# Side-chain swaps in a minibinder against a Eubacteriales hydrolase

The target was an alpha/beta fold hydrolase from Eubacteriales.

Target sequence: MTPIQNKVFKSLEGKERILSFYNQILSQFPAMQRYVDTIYGKTFVLECGLPENPPLLLLHGSCSNNAFWATEIFALSKAYHVFAIDIIGEAGNSEENRYDPAADEYALWLKEVLDKLQIRRIIIMGNSFGAWMALKFSTAFPEYVAKLILISPSGITPIRPEFISKSEEYVSRDKNKSETFDDSIIGESDIPQKAKDFIMLIVQNFIPMTDALPVFADSQLQRLTMPVLLIAGENDVTIDAHETARRLAALAPMAETHILQGCGHILTNVLDIAVPFLEKEGLK

Starting binder sequence: MTEKQKRVEKIMEDNPEKYEKLADEEVELYKKKYKELGLEMTEQEKKNLKGFFLLFFEFDIGQALP

Co-folded model of the target and the binder:
């Protein structure tokens, strides 16, 4: 298997700045750091919580890494044996390998990581691209998945058509490009000394994955026989939360869905919904 | 950069007011929820989050294009 892309940072210096800051953040986590070697790439894993507790996997979104799980890792490790994986090809400590999302490599990569961790059944929680990754794995290997939690998931519906299409709104509202032009001139490139903020380091130095992501077929989603939780923001500008909930309910009718009013793509306090879901059944 | 990545960047460059407006909408929604938790975002935090949404929109555009 050969990656379709193996350079995801704009420069070695940019990579080192992101990862140095990331590793400083991780030094505050009460978690073991380890690497799992796979044929798809070296995979960085954070591990915490008691080994006798039920295992739970966290999968972060695009343009991010395990630092984005800081709150959830601390809270969940009280009742779960938590594993948080830096997704290969993303802005973390894992290999800079990206694979064709339509092929099998991502599902096989996760299977190899879990097999080498000696995990045959695990709760999976994924956010955005990480939810797509959770779906990719869970539809291929549903027997590995005890429960599935999807936060603002890609892959159940296409991205909203109006998000991608050119809009008469831009043309008709373009009074003077100077306001937009001035805003971009004052952007992050104009204040390099302030690039100590971790998010800004990612913005300045990371290359987002732009490969097409499949929308999962009906037959794939019907393989989701485990308990499923969907949490999505009603006002998400990219993902149609209502259509996502409708389609999931039709194909996995036991799914529990929560569409949050006044919320966009990034959701806060998801544990207020996720923890009660986790406690309903199969808490051990 | 790949040819697909260049196409995505050009789409954003050709429609700057659209994507900046959408990013501002996401930041405003997040800010309102953050405030409900008793927390206030600084101006720098809002600017950083906007930048993050604009970066993430490259991923969103890319996943939707052949």
């Amino acid at each position: 298997m050969t990656p379709i892309q193996n350079k995801v940072f704009k420069s070695l210096e940019g990579k080192e700045r992101i990862l140095s800051f990331y590793n400083q953040i991780l030094s505050q986590f009460p978690a073991m750091q380890r690497y799992v070697d796979t044929i798809y790439g070296k995979t960085f894993v954070l591990e915490c919580g008691l080994p006798e507790n039920p295992p739970l996997l966290l999968l972060h979104g695009s343009c991010s890494n395990n630092a984005f799980w800081a709150t959830e890792i601390f809270a969940l490790s009280k009742a779960y044996h938590v594993f948080a994986i830096d997704i290969i090809g993303e802005a973390g400590n894992s290999e800079e390998n990206r694979y064709d999302p339509a092929a099998d490599e991502y599902a096989l990569w996760l299977k190899e990581v879990l097999d080498k961790l000696q995990i045959r059944r695990i709760i999976i929680m994924g956010n955005s691209f990480g939810a797509w990754m959770a779906l990719k794995f869970s539809t291929a290997f549903p027997e590995y998945v005890a429960k599935l939690i999807l936060i603002s998931p890609s892959g159940i519906t296409p991205i909203r058509p109006e998000f991608i299409s050119k809009s008469e709104e831009y043309v008709s509202r373009d009074k003077n490009k100077s306001e937009t032009f001035d805003d971009s001139i004052i952007g992050e490139s104009d204040i390099p000394q302030k690039a100590k903020d971790f998010i800004m380091l990612i913005v300045q130095n990371f290359i987002p994955m732009t490969d097409a992501l499949p929308v999962f077929a009906d037959s794939q989603l019907q393989r989701l026989t485990m308990p499923v939780l969907l949490i999505a923001g009603e006002n998400d500008v990219t993902i149609d939360a209502h259509e996502t909930a409708r389609r999931l309910a039709a194909l996995a009718p036991m799914a529990e869905t929560h569409i949050l009013q006044g919320c966009g793509h990034i959701l806060t306090n998801v544990l207020d919904i996720a923890v009660p879901f986790l406690e309903k059944e199969g808490l051990k | 950069m790949t040819e697909k990545q260049k196409r995505v960047e050009k789409i954003m460059e050709d429609n700057p007011e659209k994507y900046e407006k959408l990013a501002d909408e996401e930041v405003e929604l997040y800010k309102k929820k953050y405030k409900e938790l008793g927390l206030e975002m600084t101006e720098q935090e809002k600017k950083n989050l906007k930048g993050f949404f604009l970066l993430f929109f490259e991923f969103d555009i890319g996943q939707a294009l052949p």

All structures and binding effects described here were computed, and none was measured.

(1) Taken alone, L55->V was predicted to bind about as tightly as the starting design. In binder helix 2, L55 lay against target C63, I202 and P208. The shorter valine kept P208 and exchanged the others for target V203, which suggests that this nonpolar patch can accommodate either aliphatic side chain. The starting sequence remained the working design.

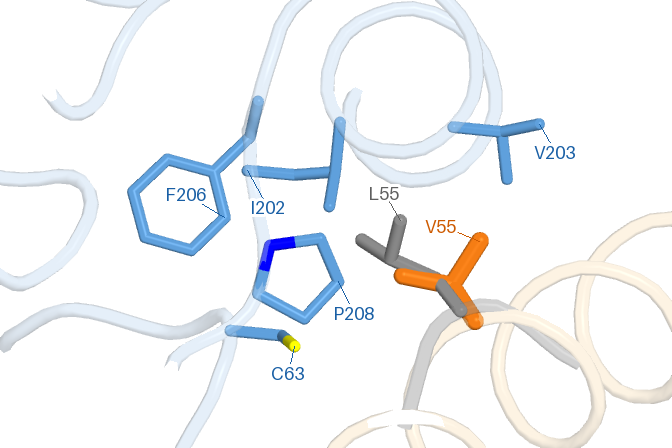
Binder swap L55->V with target C63, I202, V203 and P208; the old side chain is gray, the new one orange and the target's residues blue. The close-ups each come from a single predicted structure, whose polar contacts are dashed; the discussion ignores those that don't recur across predictions.

(2) The Y34->F candidate was compared with the working design, and its predicted binding was judged better. The swap removed a hydroxyl group from binder helix 1, but neither ring made steady contact with the target. Nearby, binder K33 lost its contact with target G262. The contacts did not explain the gain. F34 was carried forward.

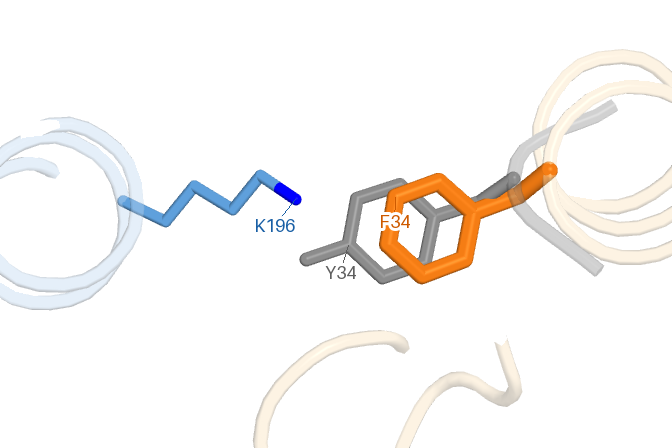
Binder swap Y34->F with target K196.

(3) With F57->E, the modelled affinity fell sharply. In binder helix 2, F57 had rested against target F163 and V237, whereas the glutamate candidate could not be placed on the target with confidence. A likely reason is that a carboxylate is costly to bury against nonpolar side chains and cannot replace the broad face of an aromatic ring. F57 was retained.

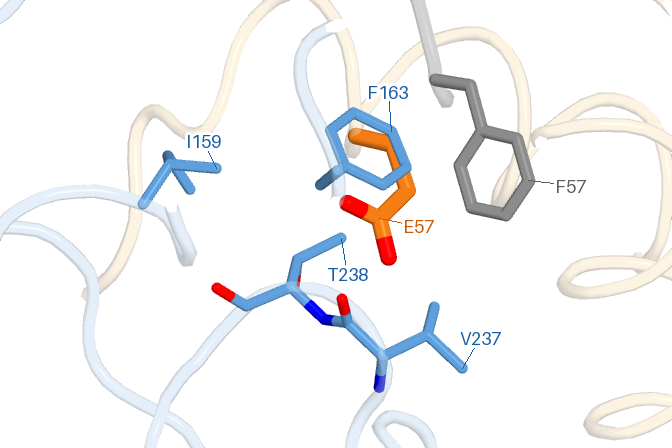
Binder swap F57->E, overlaid on the earlier design's pose, with target I159, F163, V237 and T238.

(4) For Q5->N + D60->N, the prediction was much weaker binding than the working design. In helix 1, binder N5 kept a hydrogen bond to the backbone of target P208, but lost the bond to the target's own Q5 and the packing against target I207 and T210. In helix 2, binder N60 touched target F163 and T238, as aspartate had. Elsewhere, binder T2 reached target Q5 and binder E45 formed a salt bridge with target K196, while binder L29, F52 and F56 lost contact with target G262, F68 and S62, respectively. Neither swap could be blamed individually, and both were dropped.

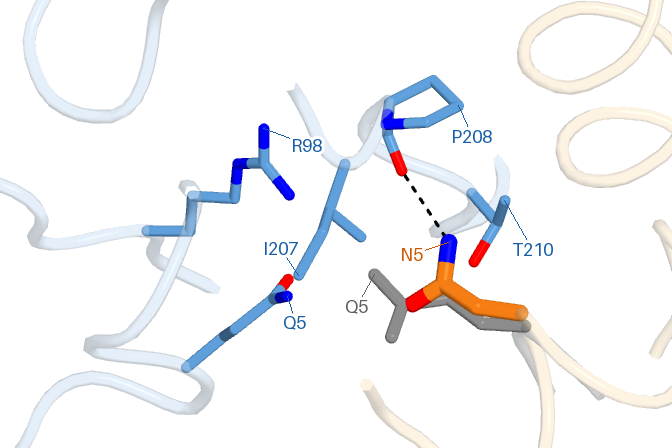
Binder swap Q5->N with target Q5, I207, P208 and T210.

(5) The computed affinity of K33->L + Q44->M came out far behind that of the working design. Binder K33, in helix 1, had lain against target C263, while binder Q44, in helix 2, only grazed target F181. With both polar side chains made hydrophobic, no reliable binding arrangement emerged. The sparse earlier contacts did not explain so large a loss or show which swap caused it. Neither was kept.

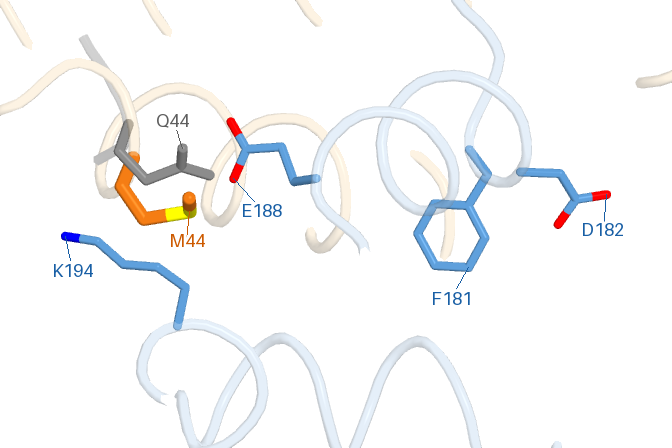
Binder swap Q44->M with target F181, D182, E188 and K194.

(6) On its own, D60->S was predicted to bind more tightly than the working design. The binder's aspartate had touched target F163 and T238, and serine kept only F163. Binder F57 gained contact with target T238 and binder F52 with target I266, although binder F56 lost target S62. A small, neutral side chain may sit more easily than a carboxylate beside the target's aromatic ring and leave room for its neighbours to settle. S60 joined the working design.

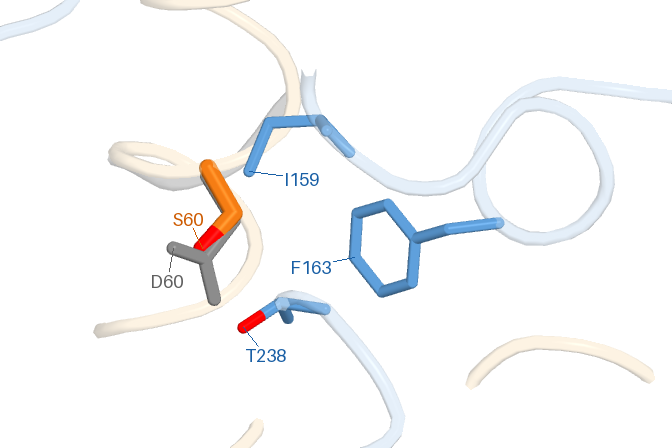
Binder swap D60->S with target I159, F163 and T238.

(7) When K18->E was assessed against the working design, its predicted binding was far worse. From helix 1, binder K18 had formed hydrogen bonds to the backbone of target E162, F163 and S165 and leaned against target F163 and S167. The candidate had no dependable placement. Lysine can donate hydrogen bonds to backbone carbonyls, whereas a carboxylate cannot and would probably be repelled by them. K18 stayed.

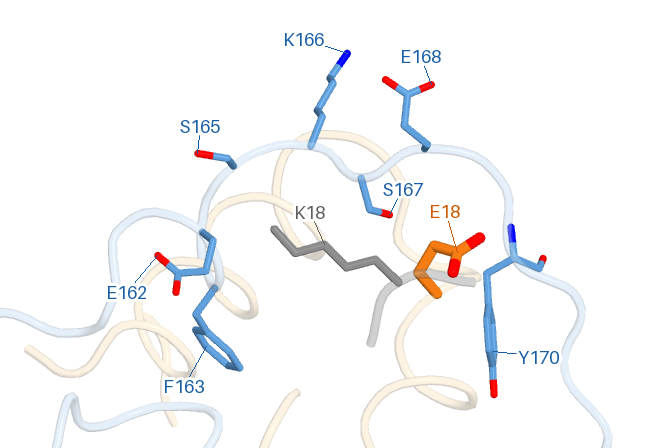
Binder swap K18->E, overlaid on the earlier design's pose, with target E162, F163, S165 and S167.

(8) With A64->L, the expected affinity fell. Near the end of binder helix 2, A64 sat against target I159 and I164. Leucine kept these and added target F163, and binder M1 reached target I207. However, binder Q63 lost its hydrogen bond to target S154 and its backbone pairing with target L213, and binder E17 lost contact with target Y170. The extra bulk may have displaced the helix end, at a cost that the added packing did not repay. Alanine was retained.

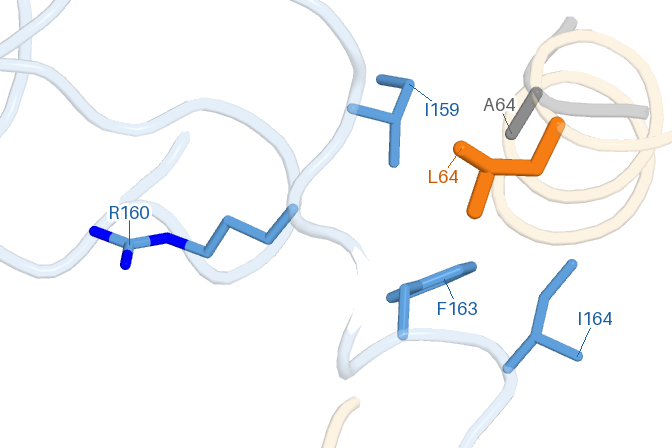
Binder swap A64->L with target I159, R160, F163 and I164.

(9) For K18->R, predicted binding was essentially unchanged. The binder's arginine preserved hydrogen bonds to the backbone of target E162 and F163, but not the bond to S165 or the packing on F163 and S167. Binder E17 also lost contact with target Y170. Together with the glutamate result, this suggested that a positively charged hydrogen-bond donor mattered more here than its exact shape. The working design kept lysine.

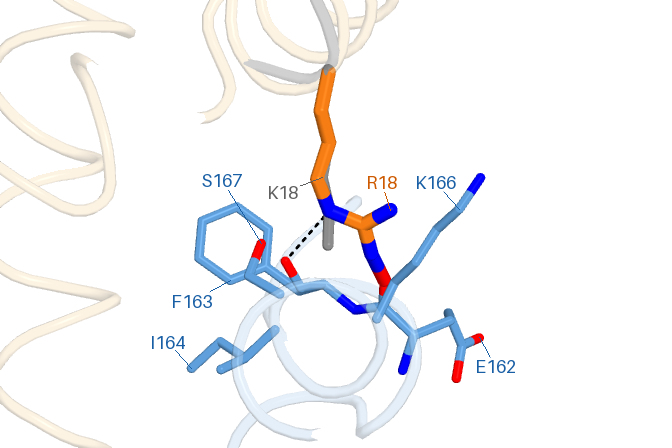
Binder swap K18->R, with the old binder overlaid on the new pose, beside target E162, F163, I164, K166 and S167.

(10) The modelled affinity of P16->K + E58->K came out ahead of that of the working design. Binder position 16, in helix 1, had no stable target contact before or after, and position 58, in helix 2, touched target P208 either way. Binder N15 gained a hydrogen bond to the backbone of target S167 and binder L55 reached target V203, while binder Q5 lost its hydrogen bonds to target Q5 and the P208 backbone. Removing proline may have relaxed helix 1, or the added positive charge may have helped, but the effects were not separated. Both swaps were carried forward.

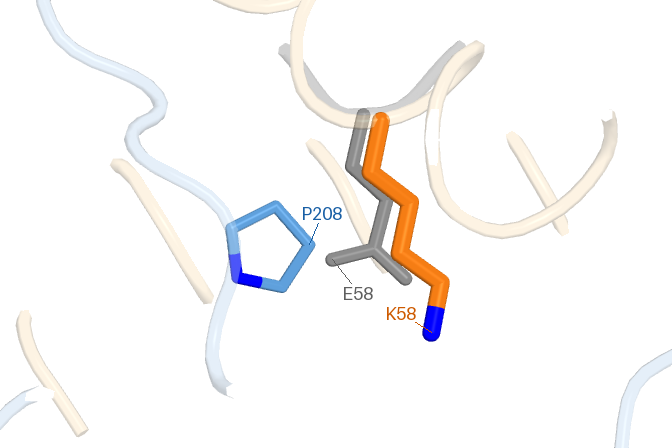
Binder swap E58->K with target P208.

(11) Taken together, Y30->R + S60->H were predicted to make binding less tight. In helix 1, binder Y30 had rested on target I266 and T268, which arginine only brushed, and binder L37 lost target N269. Binder H60 kept target F163, added I159 and T238, and formed a hydrogen bond to T238. Lost aromatic packing, crowding by histidine or both could account for the decline. Neither swap was adopted.

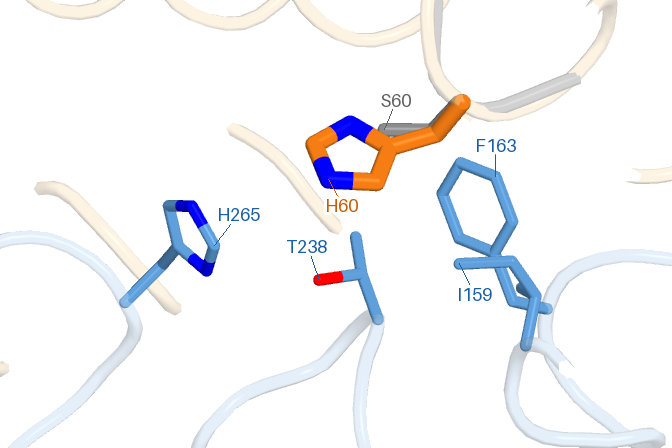
Binder swap S60->H with target I159, F163, T238 and H265.

(12) The K16->E + F57->W candidate was weighed against the working design, and its computed binding was judged about equivalent. Binder position 16 still made no lasting contact, and W57 covered target F163, V237 and T238 just as F57 had. Unless the swaps offset each other, this patch appeared to accept a larger aromatic ring without rewarding it. The working design was left unchanged.

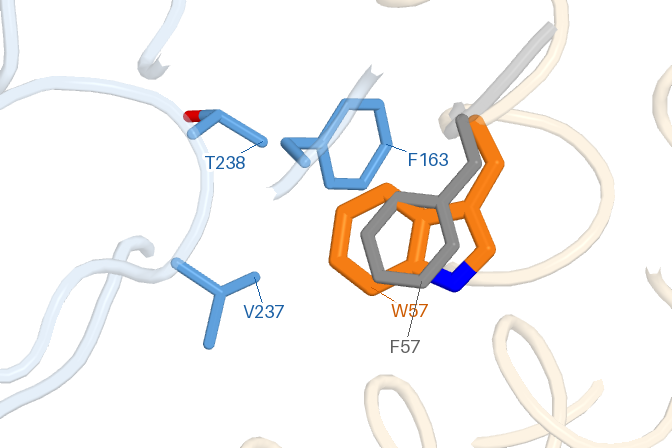
Binder swap F57->W with target F163, V237 and T238.

(13) With E26->K, the predicted affinity dropped steeply. Binder E26, in helix 1, sat near the like-charged target D236, but it also formed hydrogen bonds to the backbone of target V237 and H265 and nestled against V237, G264 and H265. The lysine candidate yielded no trustworthy complex. The carboxylate probably accepted bonds from backbone NH groups, a role that lysine cannot fill and that seemed to outweigh the nearby repulsion. E26 was kept.

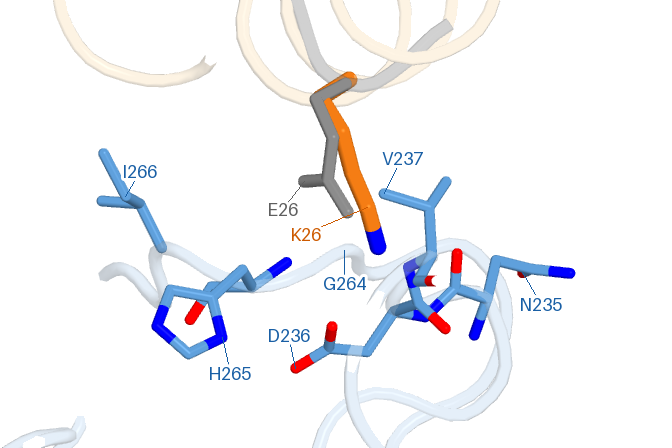
Binder swap E26->K, overlaid on the earlier design's pose, with target D236, V237, G264 and H265.

(14) The expected affinity of E26->I, set against the working design, came out far behind. This candidate also could not be positioned reliably. Isoleucine removed the negative charge near target D236 but offered no side-chain partner for the backbone of target V237 and H265. Since both a positive and a nonpolar replacement fared badly, the loss of those hydrogen bonds was the likeliest shared cause. The swap was discarded.

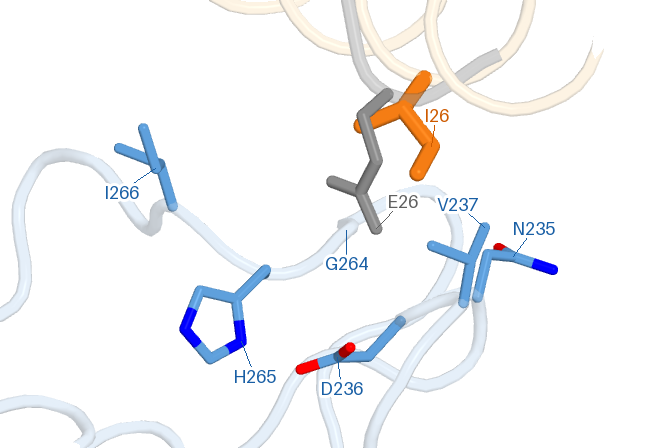
Binder swap E26->I, overlaid on the earlier design's pose, with target D236, V237, G264 and H265.

The best design overall was candidate 10, which carried P16->K + Y34->F + E58->K + D60->S. Its predicted binding was far better than that of the starting design, and its interface was modelled with confidence.

Final binder sequence: MTEKQKRVEKIMEDNKEKYEKLADEEVELYKKKFKELGLEMTEQEKKNLKGFFLLFFKFSIGQALP

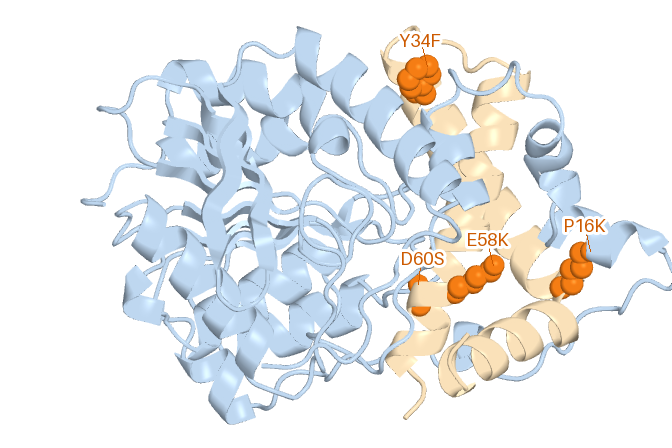
The whole final complex, with the target in pale blue, the binder in pale orange and the side chains that differ from the start as orange spheres.

Against this target, the predictions favored a binder that combined hydrogen bonds to the target backbone with broad nonpolar packing. On binder helix 1, they favored lysine or arginine at 18, facing the backbone of target E162 and F163, and glutamate at 26, facing that of target V237 and H265. On helix 2, they favored an aromatic ring at 57 against target F163 and V237, leucine or valine at 55, and small residues at 60 and 64, with alanine at 64 preserving the hydrogen bonds of binder Q63. Binder F52, F53, F56 and F59 also lined the modelled interface but were never varied. Phenylalanine at binder position 34 and the paired lysines at 16 and 58 were preferred for less clear reasons.

The binder changes to avoid, by these predictions, were a negative charge at 18 or 57, loss of the carboxylate at 26 and added bulk at 64. Binder Q5, Y30, K33 and Q44 also seemed safest left alone, although that evidence came only from paired swaps.